# Side-chain changes in a minibinder against FMN-dependent NADPH-azoreductase

The site on FMN-dependent NADPH-azoreductase posed a problem of mixed chemistry. A helix presenting methionine, leucine and alanine among charged side chains lay beside short strands and acidic loops. A binder had to cover the nonpolar surface while accommodating the charges and exposed backbone around it. All structures and effects described here were computed from models of the interface, and none was measured.

Target sequence: MPHALLGLSGALRAGSTNSALLREAARLYGADTYAQADLNLPLYDGDLEDSDGIPALVDMLVRQIAAADAVLISTPEYNGAVTGVLKNALDWISRHSEKPLVDKPVAIMSAAAGRAGGVRAQTMLRTCLVAFRPRIALAPEVGIADSGKAFDDNGRFVSDRSAASVTTLMDALKADVTS

Starting binder sequence: DKASEEERAAVFEELDRAIERVKQGKLSPKARATLLNILTQNREFAKKHEEALKEMKSEDLKRFLKSALSVLDSQ

Predicted structure:
């Protein structure tokens, strides 16, 4: 069965290690295809929705989630929390009629400069996802510490421990997709 | 400000070109089938929302197209 993975990064900047983490996780999963969603959406505003409806970029995001066999979500830790970028994307998704995250296999992870690797942000992200009812993969938490040094020039994990922990998470995610 | 007619037409042209490239490429049968399904659905989505595309700024239309083609980034 072909497996299409979609990545959602909590950081918009091009050089984010959360994007690197998503790409390497998809490779370790053995995905047949991988794409990263564009979360640079307007800030959710009910007046905008009332006047203009759901933005086309939000419609595309919802379609990408619906078409994916599984979704990978990686967040940096800003102020001990999930980023506004991710929360804003979830706010827009919640307004859409299609509900693409219900029962969707999801794996969450984080990359941060600090020693904890962003695991506090993951705790908040789990709370933000409750209402969407996704199927979050059950595995030991994956937080990539010292993220500026975590990847080599080819985008592969420098640490065998990091590679093993992400592989364990991807195996759990794959089991959810195939069940 | 709003995307030109040429920019809007390019969305469909680029998607069609990408679909043809995948058909002709040296991909595994699984990867080819997955990519064609996603690109075809994105092309149909763009067609369904063609009137909305007319109202998009050039910058946003470029982001829309990039998202529609993004599955190719892994190839």
């Amino acid at each position: 069965m072909p497996h299409a993975l979609l990545g959602l990064s909590g950081a918009l900047r091009a050089g984010s290690t959360n994007s690197a983490l998503l790409r390497e996780a998809a490779r370790l999963y053995g995905a047949d295809t991988y794409a990263q969603a564009d979360l640079n959406l307007p800030l959710y505003d009910g007046d905008l929705e009332d006047s203009d409806g759901i933005p086309a970029l939000v419609d595309m995001l919802v379609r990408q989630i619906a078409a994916a066999d599984a979704v990978l979500i990686s967040t940096p830790e800003y102020n001990g929390a999930v980023t506004g970028v991710l929360k804003n994307a979830l706010d827009w998704i919640s307004r859409h009629s299609e509900k693409p995250l219900v029962d969707k296999p999801v794996a969450i992870m984080s990359a941060a400069a600090g020693r904890a690797g962003g695991v506090r942000a993951q705790t908040m992200l789990r709370t933000c996802l409750v209402a969407f009812r996704p199927r979050i993969a059950l595995a030991p938490e994956v937080g990539i510490a010292d993220s500026g040094k975590a990847f080599d020039d080819n985008g592969r994990f420098v640490s065998d421990r990091s590679a093993a922990s992400v592989t364990t998470l991807m195996d759990a995610l794959k089991a959810d997709v195939t069940s | 400000d709003k995307a030109s007619e040429e920019e809007r037409a390019a969305v469909f042209e680029e998607l069609d070109r990408a679909i043809e490239r995948v058909k002709q490429g040296k991909l595994s049968p699984k990867a080819r089938a997955t990519l064609l399904n996603i690109l075809t659905q994105n092309r149909e989505f763009a067609k369904k929302h063609e009137e909305a595309l007319k109202e998009m700024k050039s910058e946003d239309l470029k982001r829309f197209l990039k998202s529609a083609l993004s599955v190719l980034d892994s190839q």

The 75-residue minibinder met the target mainly through its second and third helices. Each mutant was compared with the parent sequence, meaning the best design up to that point.

## The edges of the interface

The first mutant changed S to L at position 74, in the binder's third helix. The serine had rested against target Y34 and hydrogen-bonded to its backbone. Computed binding stayed about level, and the parent sequence was kept. Leucine lay against target T33 and Y34, but the hydrogen bond disappeared, as did one from binder Q75 to the backbone of target D32. Added nonpolar contact apparently just offset the polar losses.

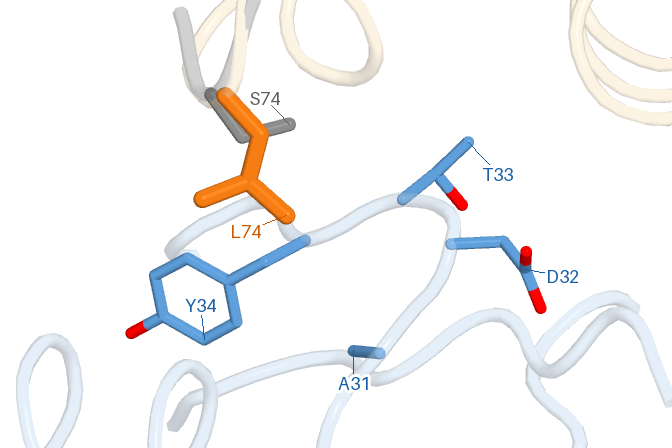
S to L at binder position 74 beside target D32, T33 and Y34, with the old side chain in gray, the new one in orange and target residues in blue. Here and below, any dashes link polar atoms that lie close in one sampled model; a bond that most other predictions lack is treated as absent in the text.

In the second helix, H was changed to K at position 49, where histidine had only grazed target D59. The change was predicted to strengthen binding and was carried forward. Lysine formed a salt bridge with D59, probably because its longer, reliably charged side chain could reach a carboxylate that histidine engaged poorly.

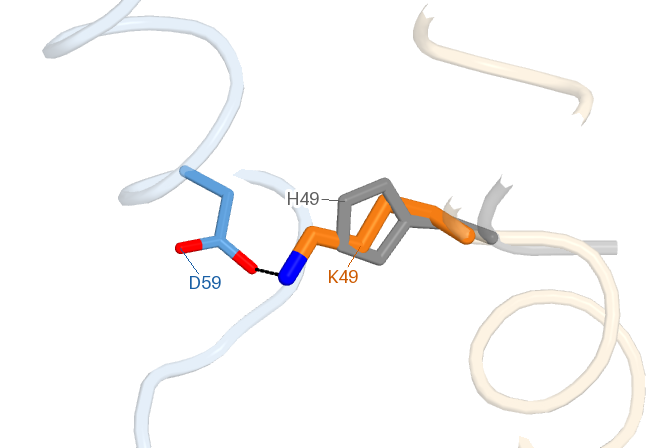
H to K at binder position 49, with target D59.

## The target's helix and the neighboring loop

The next mutant changed R to N at binder position 63, in the third helix. This arginine had formed a salt bridge with target D38, hydrogen-bonded to the backbone of N40, and lain against N40 and L57. Computed binding fell steeply, and the change was discarded. The mutant could not be placed reliably on the target. Asparagine is short and neutral, so it presumably could neither reach the loop nor complement its charge.

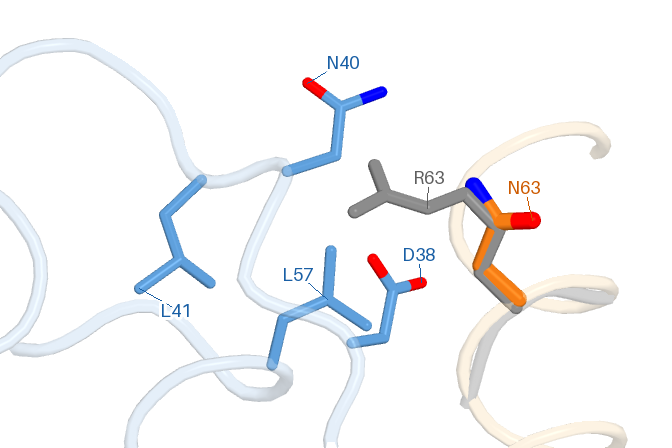
R to N at binder position 63, overlaid on the parent's pose, with target D38, N40, L41 and L57.

One mutant combined Q to H at position 41 with D to Q at position 60. Binder Q41 had shared a hydrogen bond involving backbone with target R63, and binder D60 had touched target L57. The pair was predicted to be very harmful and was dropped. No dependable binding arrangement emerged, and the modest original contacts did not reveal which change was responsible.

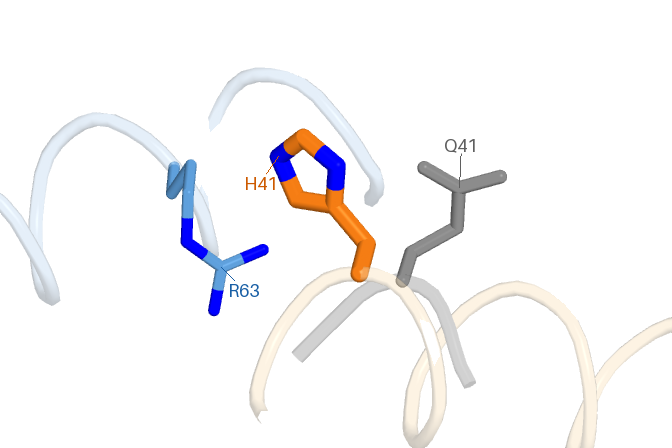
Q to H at binder position 41, with target R63.

F was then changed to Y at position 45, where the binder's ring had lain across D59, M60 and R63 of the target helix. Computed binding went down, so phenylalanine stayed. Tyrosine hydrogen-bonded to D59 and still touched R63, but left M60, which binder N42 now contacted. Farther away, binder K30 lost its salt bridge and packing with target D32, and binder T34 parted from target T33. Satisfying the hydroxyl may have shifted the helix at the expense of these contacts.

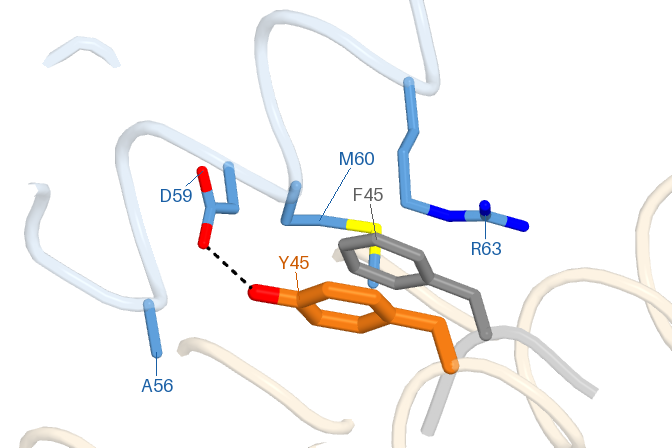
F to Y at binder position 45, with target A56, D59, M60 and R63.

## The target's N terminus, strand and loops

At binder position 30, in the second helix, K was changed to R. The lysine had hydrogen-bonded to the backbone of target M1, touched P2 and D32, and formed a salt bridge with D32. This change was predicted to be helpful and joined the parent sequence. Arginine kept the hydrogen bond and salt bridge while its packing moved to M1, and binder Q41 gained a hydrogen bond to target R63. The broad guanidinium group may have spanned the backbone and carboxylate more easily, although the similar contacts left this uncertain.

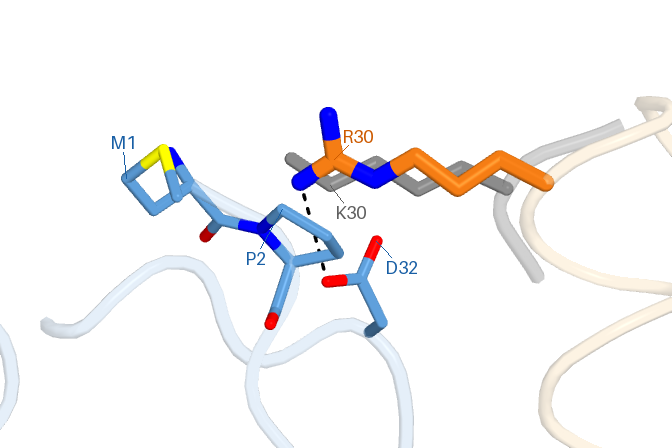
K to R at binder position 30, with target M1, P2 and D32.

A mutant of the third helix carried R to Y at position 63, F to V at position 64 and A to L at position 68. Binder R63 had held the target loop at D38 and N40, F64 had covered target A56 and M60, and A68 had scarcely reached M60. Together the changes were predicted to weaken binding greatly and were not kept. The model gave no trustworthy complex. Losing the arginine was a plausible cause, given the asparagine mutant, though the smaller valine might also have left a gap.

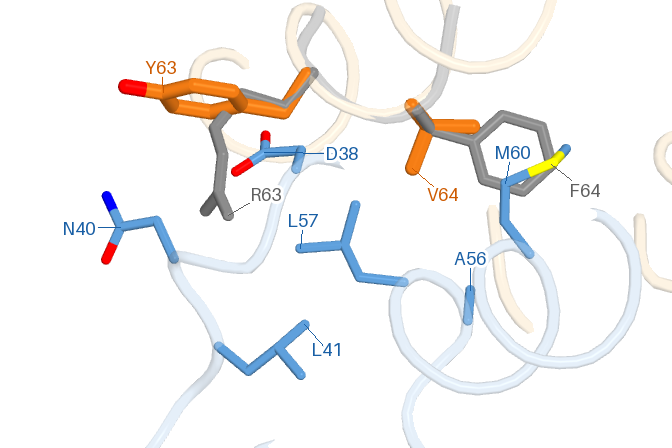
R to Y at binder position 63 and F to V at position 64, overlaid on the parent's pose, with target D38, N40, A56, L57 and M60.

Another mutant paired K to V at position 49 with R to E at position 63. These binder residues had formed salt bridges with target D59 and D38, respectively. Computed binding dropped sharply, leaving the parent sequence in place. The binder's position on the target became uncertain. Both positive charges were gone, and glutamate would probably have been repelled by D38, but the effects could not be separated.

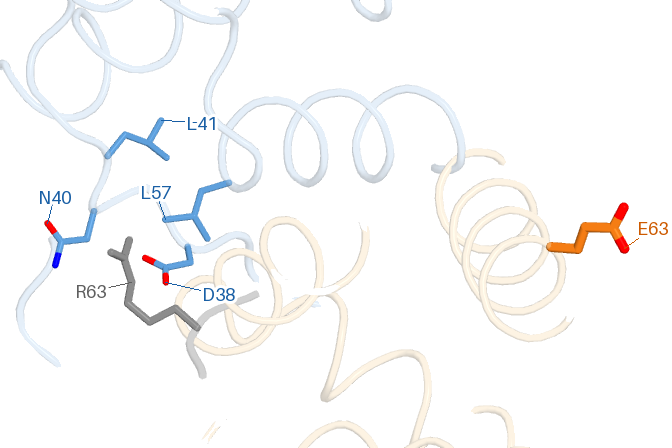
R to E at binder position 63, overlaid on the parent's pose, with target D38, N40, L41 and L57.

Next came R to H at position 30, L to R at position 35 and D to G at position 60. Binder R30 had engaged target M1 and D32, L35 had rested on target T33, and D60 had touched target L57. The combination was predicted to be severely harmful and was set aside. It yielded no credible docked structure. A weakened salt bridge, a charge at a packing position and a helix loosened by glycine were all possible causes.

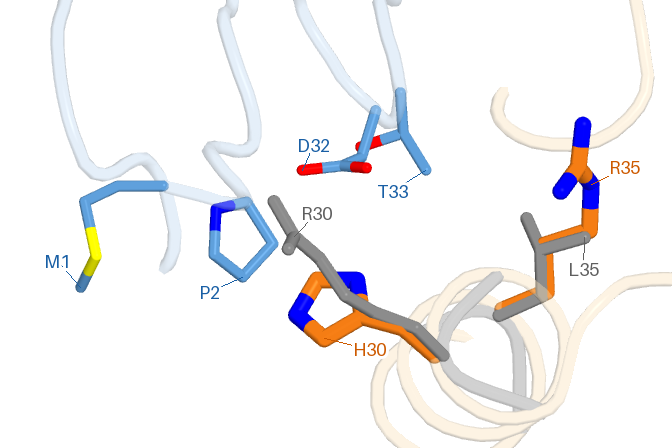
R to H at binder position 30 and L to R at position 35, overlaid on the parent's pose, with target M1, P2, D32 and T33.

L to Y at position 35 was made alone, replacing the binder leucine that had lain against target T33. Computed binding went down by a large margin, and leucine was retained. Tyrosine still touched T33, but neighboring binder T34 no longer did. The ring may have been too bulky for close approach to the strand, though this small difference in contacts did not explain so large an effect.

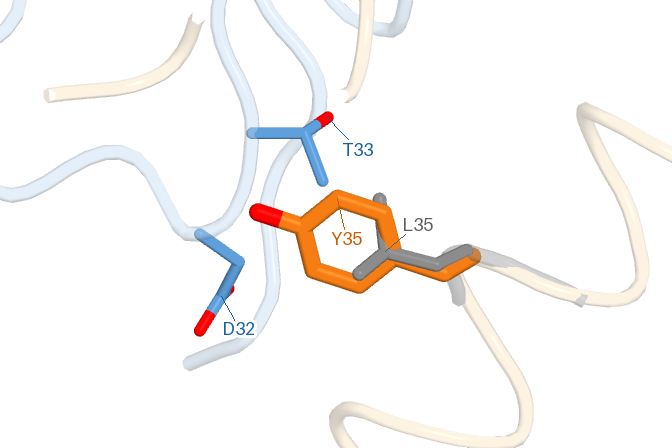
L to Y at binder position 35, with target D32 and T33.

## The binder's second helix against the target helix

N to F at position 42 was combined with K to E at position 48. Binder N42 had hydrogen-bonded to target R63, while K48 had made no lasting contact with the target. The pair was predicted to strengthen binding, and this mutant became the parent sequence. Phenylalanine spread over target M60, R63 and Q64, whereas the glutamate found no stable partner. Binder Q41 lost its hydrogen bond to target R63, and binder K49 kept its salt bridge with target D59 but no longer packed against it. Burial of the ring was a likely source of the gain, although neither change was tested alone.

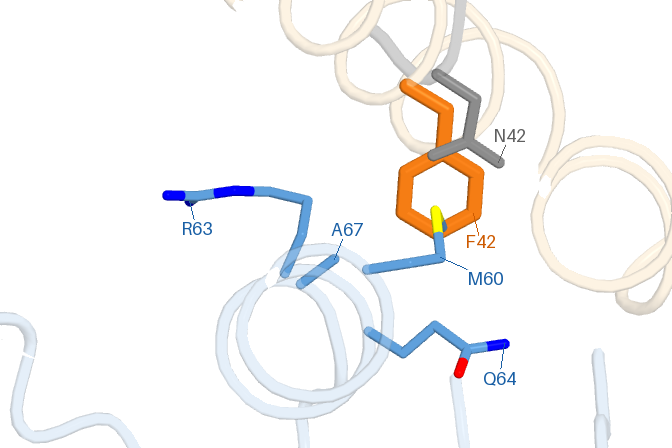
N to F at binder position 42, with target M60, R63, Q64 and A67.

K was changed to L at position 49, where the binder's lysine had paired with target D59. This was predicted to weaken binding and was not adopted. Leucine hardly reached D59, and a new salt bridge between binder E48 and target R63 did not make up the difference. Together with the earlier histidine, this suggested that the position needed both length and positive charge.

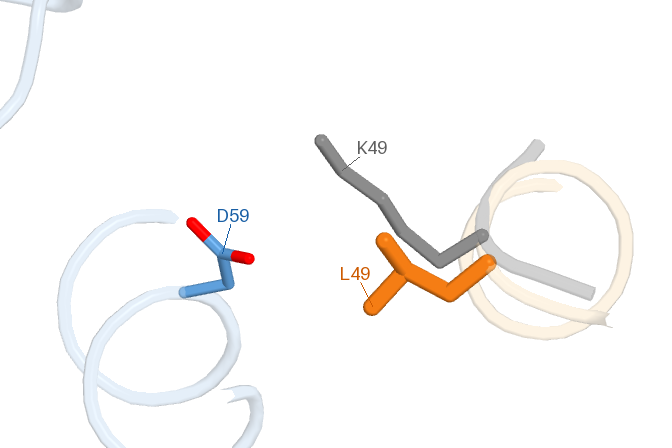
K to L at binder position 49, with target D59.

## Across both contacting helices

A further mutant carried L to M at position 35, D to N at position 60 and S to D at position 67. Binder L35 had touched target T33, D60 had touched target L57, and S67 had lain on target M60 with a hydrogen bond involving backbone to Q64. Computed binding declined steeply, and the parent sequence stood. No reliable placement was found. A carboxylate against M60 could have been costly to bury, but the other changes might also have contributed.

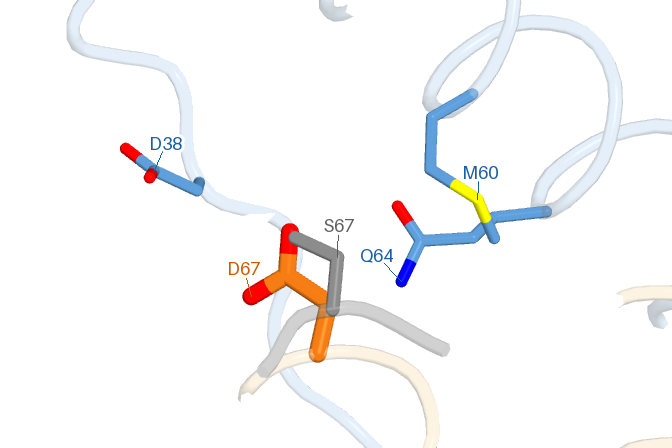
S to D at binder position 67, overlaid on the parent's pose, with target D38, M60 and Q64.

L to I at position 35 was made together with R to M at position 63 and S to W at position 74. The original binder residues had contacted target T33, the D38 and N40 loop, and Y34, respectively. These changes were predicted to weaken binding drastically and were abandoned. The binding geometry was again unresolved. Methionine lacked the charge of arginine, like every other replacement at position 63, while branched isoleucine or bulky tryptophan might have crowded the strand.

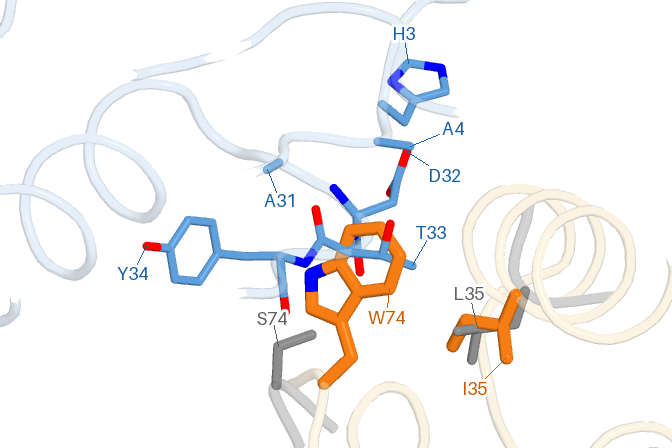
S to W at binder position 74 and L to I at position 35, overlaid on the parent's pose, with target H3, A4, D32, T33 and Y34.

Another combination was A to K at position 31, F to M at position 64 and A to L at position 68. Binder A31 and A68 had only brushed target D32 and M60, respectively, while F64 had covered target A56 and M60. Computed binding went up, and the changes were kept. Lysine lay against D32, methionine preserved the contacts with A56 and M60, and leucine packed onto M60. Binder I38 gained contact with target A4 and A67, and binder Q41 with A67. Meanwhile, binder F42 left target R63, binder R63 left target L57, and binder S67 lost its backbone hydrogen bond with target Q64. Flexible methionine may have made room for leucine and let the helices settle, but no change could be credited individually.

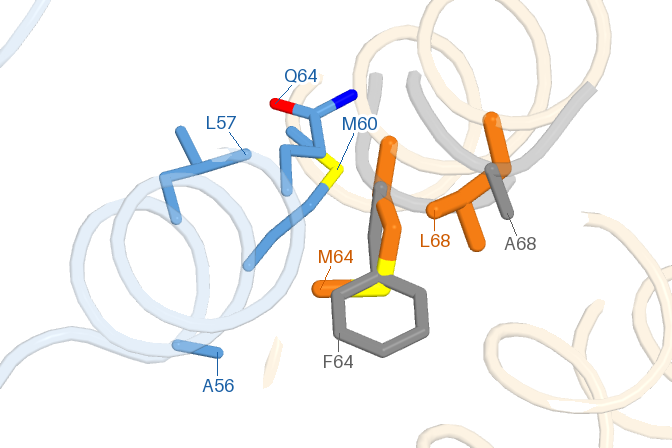
F to M at binder position 64 and A to L at position 68, with target A56, L57, M60 and Q64.

## The assembled interface

That mutant was the best design overall, with a confidently modelled interface and predicted binding far stronger than at the start. It carried the new binder residues R30, K31, F42, E48, K49, M64 and L68. In its model, E48 formed a salt bridge with target R63.

Final binder sequence: DKASEEERAAVFEELDRAIERVKQGKLSPRKRATLLNILTQFREFAKEKEEALKEMKSEDLKRMLKSLLSVLDSQ

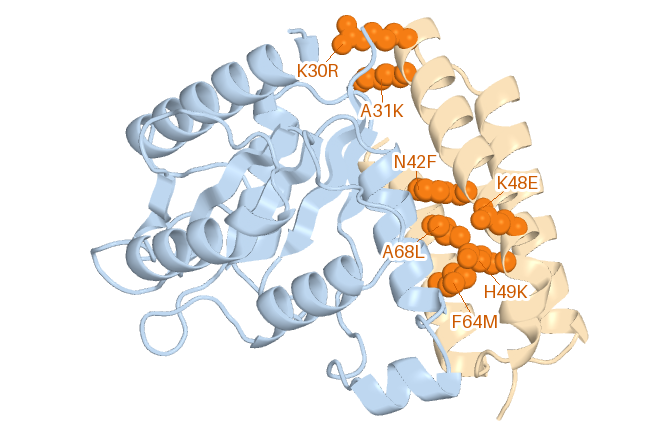
The whole final complex, with the target in pale blue, the binder in pale orange and side chains that differ from the start as orange spheres.

## What the target wants from a binder

The predictions favored a nonpolar center bordered by long, positive side chains. Binder R63 paired with target D38 and the N40 backbone, K49 with target D59, and R30 with target D32. Position 63 appeared especially demanding, since every mutant lacking its arginine lost a reliable pose, including the one with no other change.

Over the target helix around M60 and Q64, the models favored hydrophobic residues at binder positions 42, 45, 64 and 68, although F42, M64 and L68 were supported only in combinations. Against the target strand, they preferred leucine to tyrosine at position 35 and accepted either serine or leucine at position 74.

The predictions argued against removing the positive charge at position 49 or 63, adding a hydroxyl to the ring at position 45, and placing tyrosine at position 35. Changes to binder D60 and an aspartate at position 67 also warranted caution, though they appeared only alongside other changes.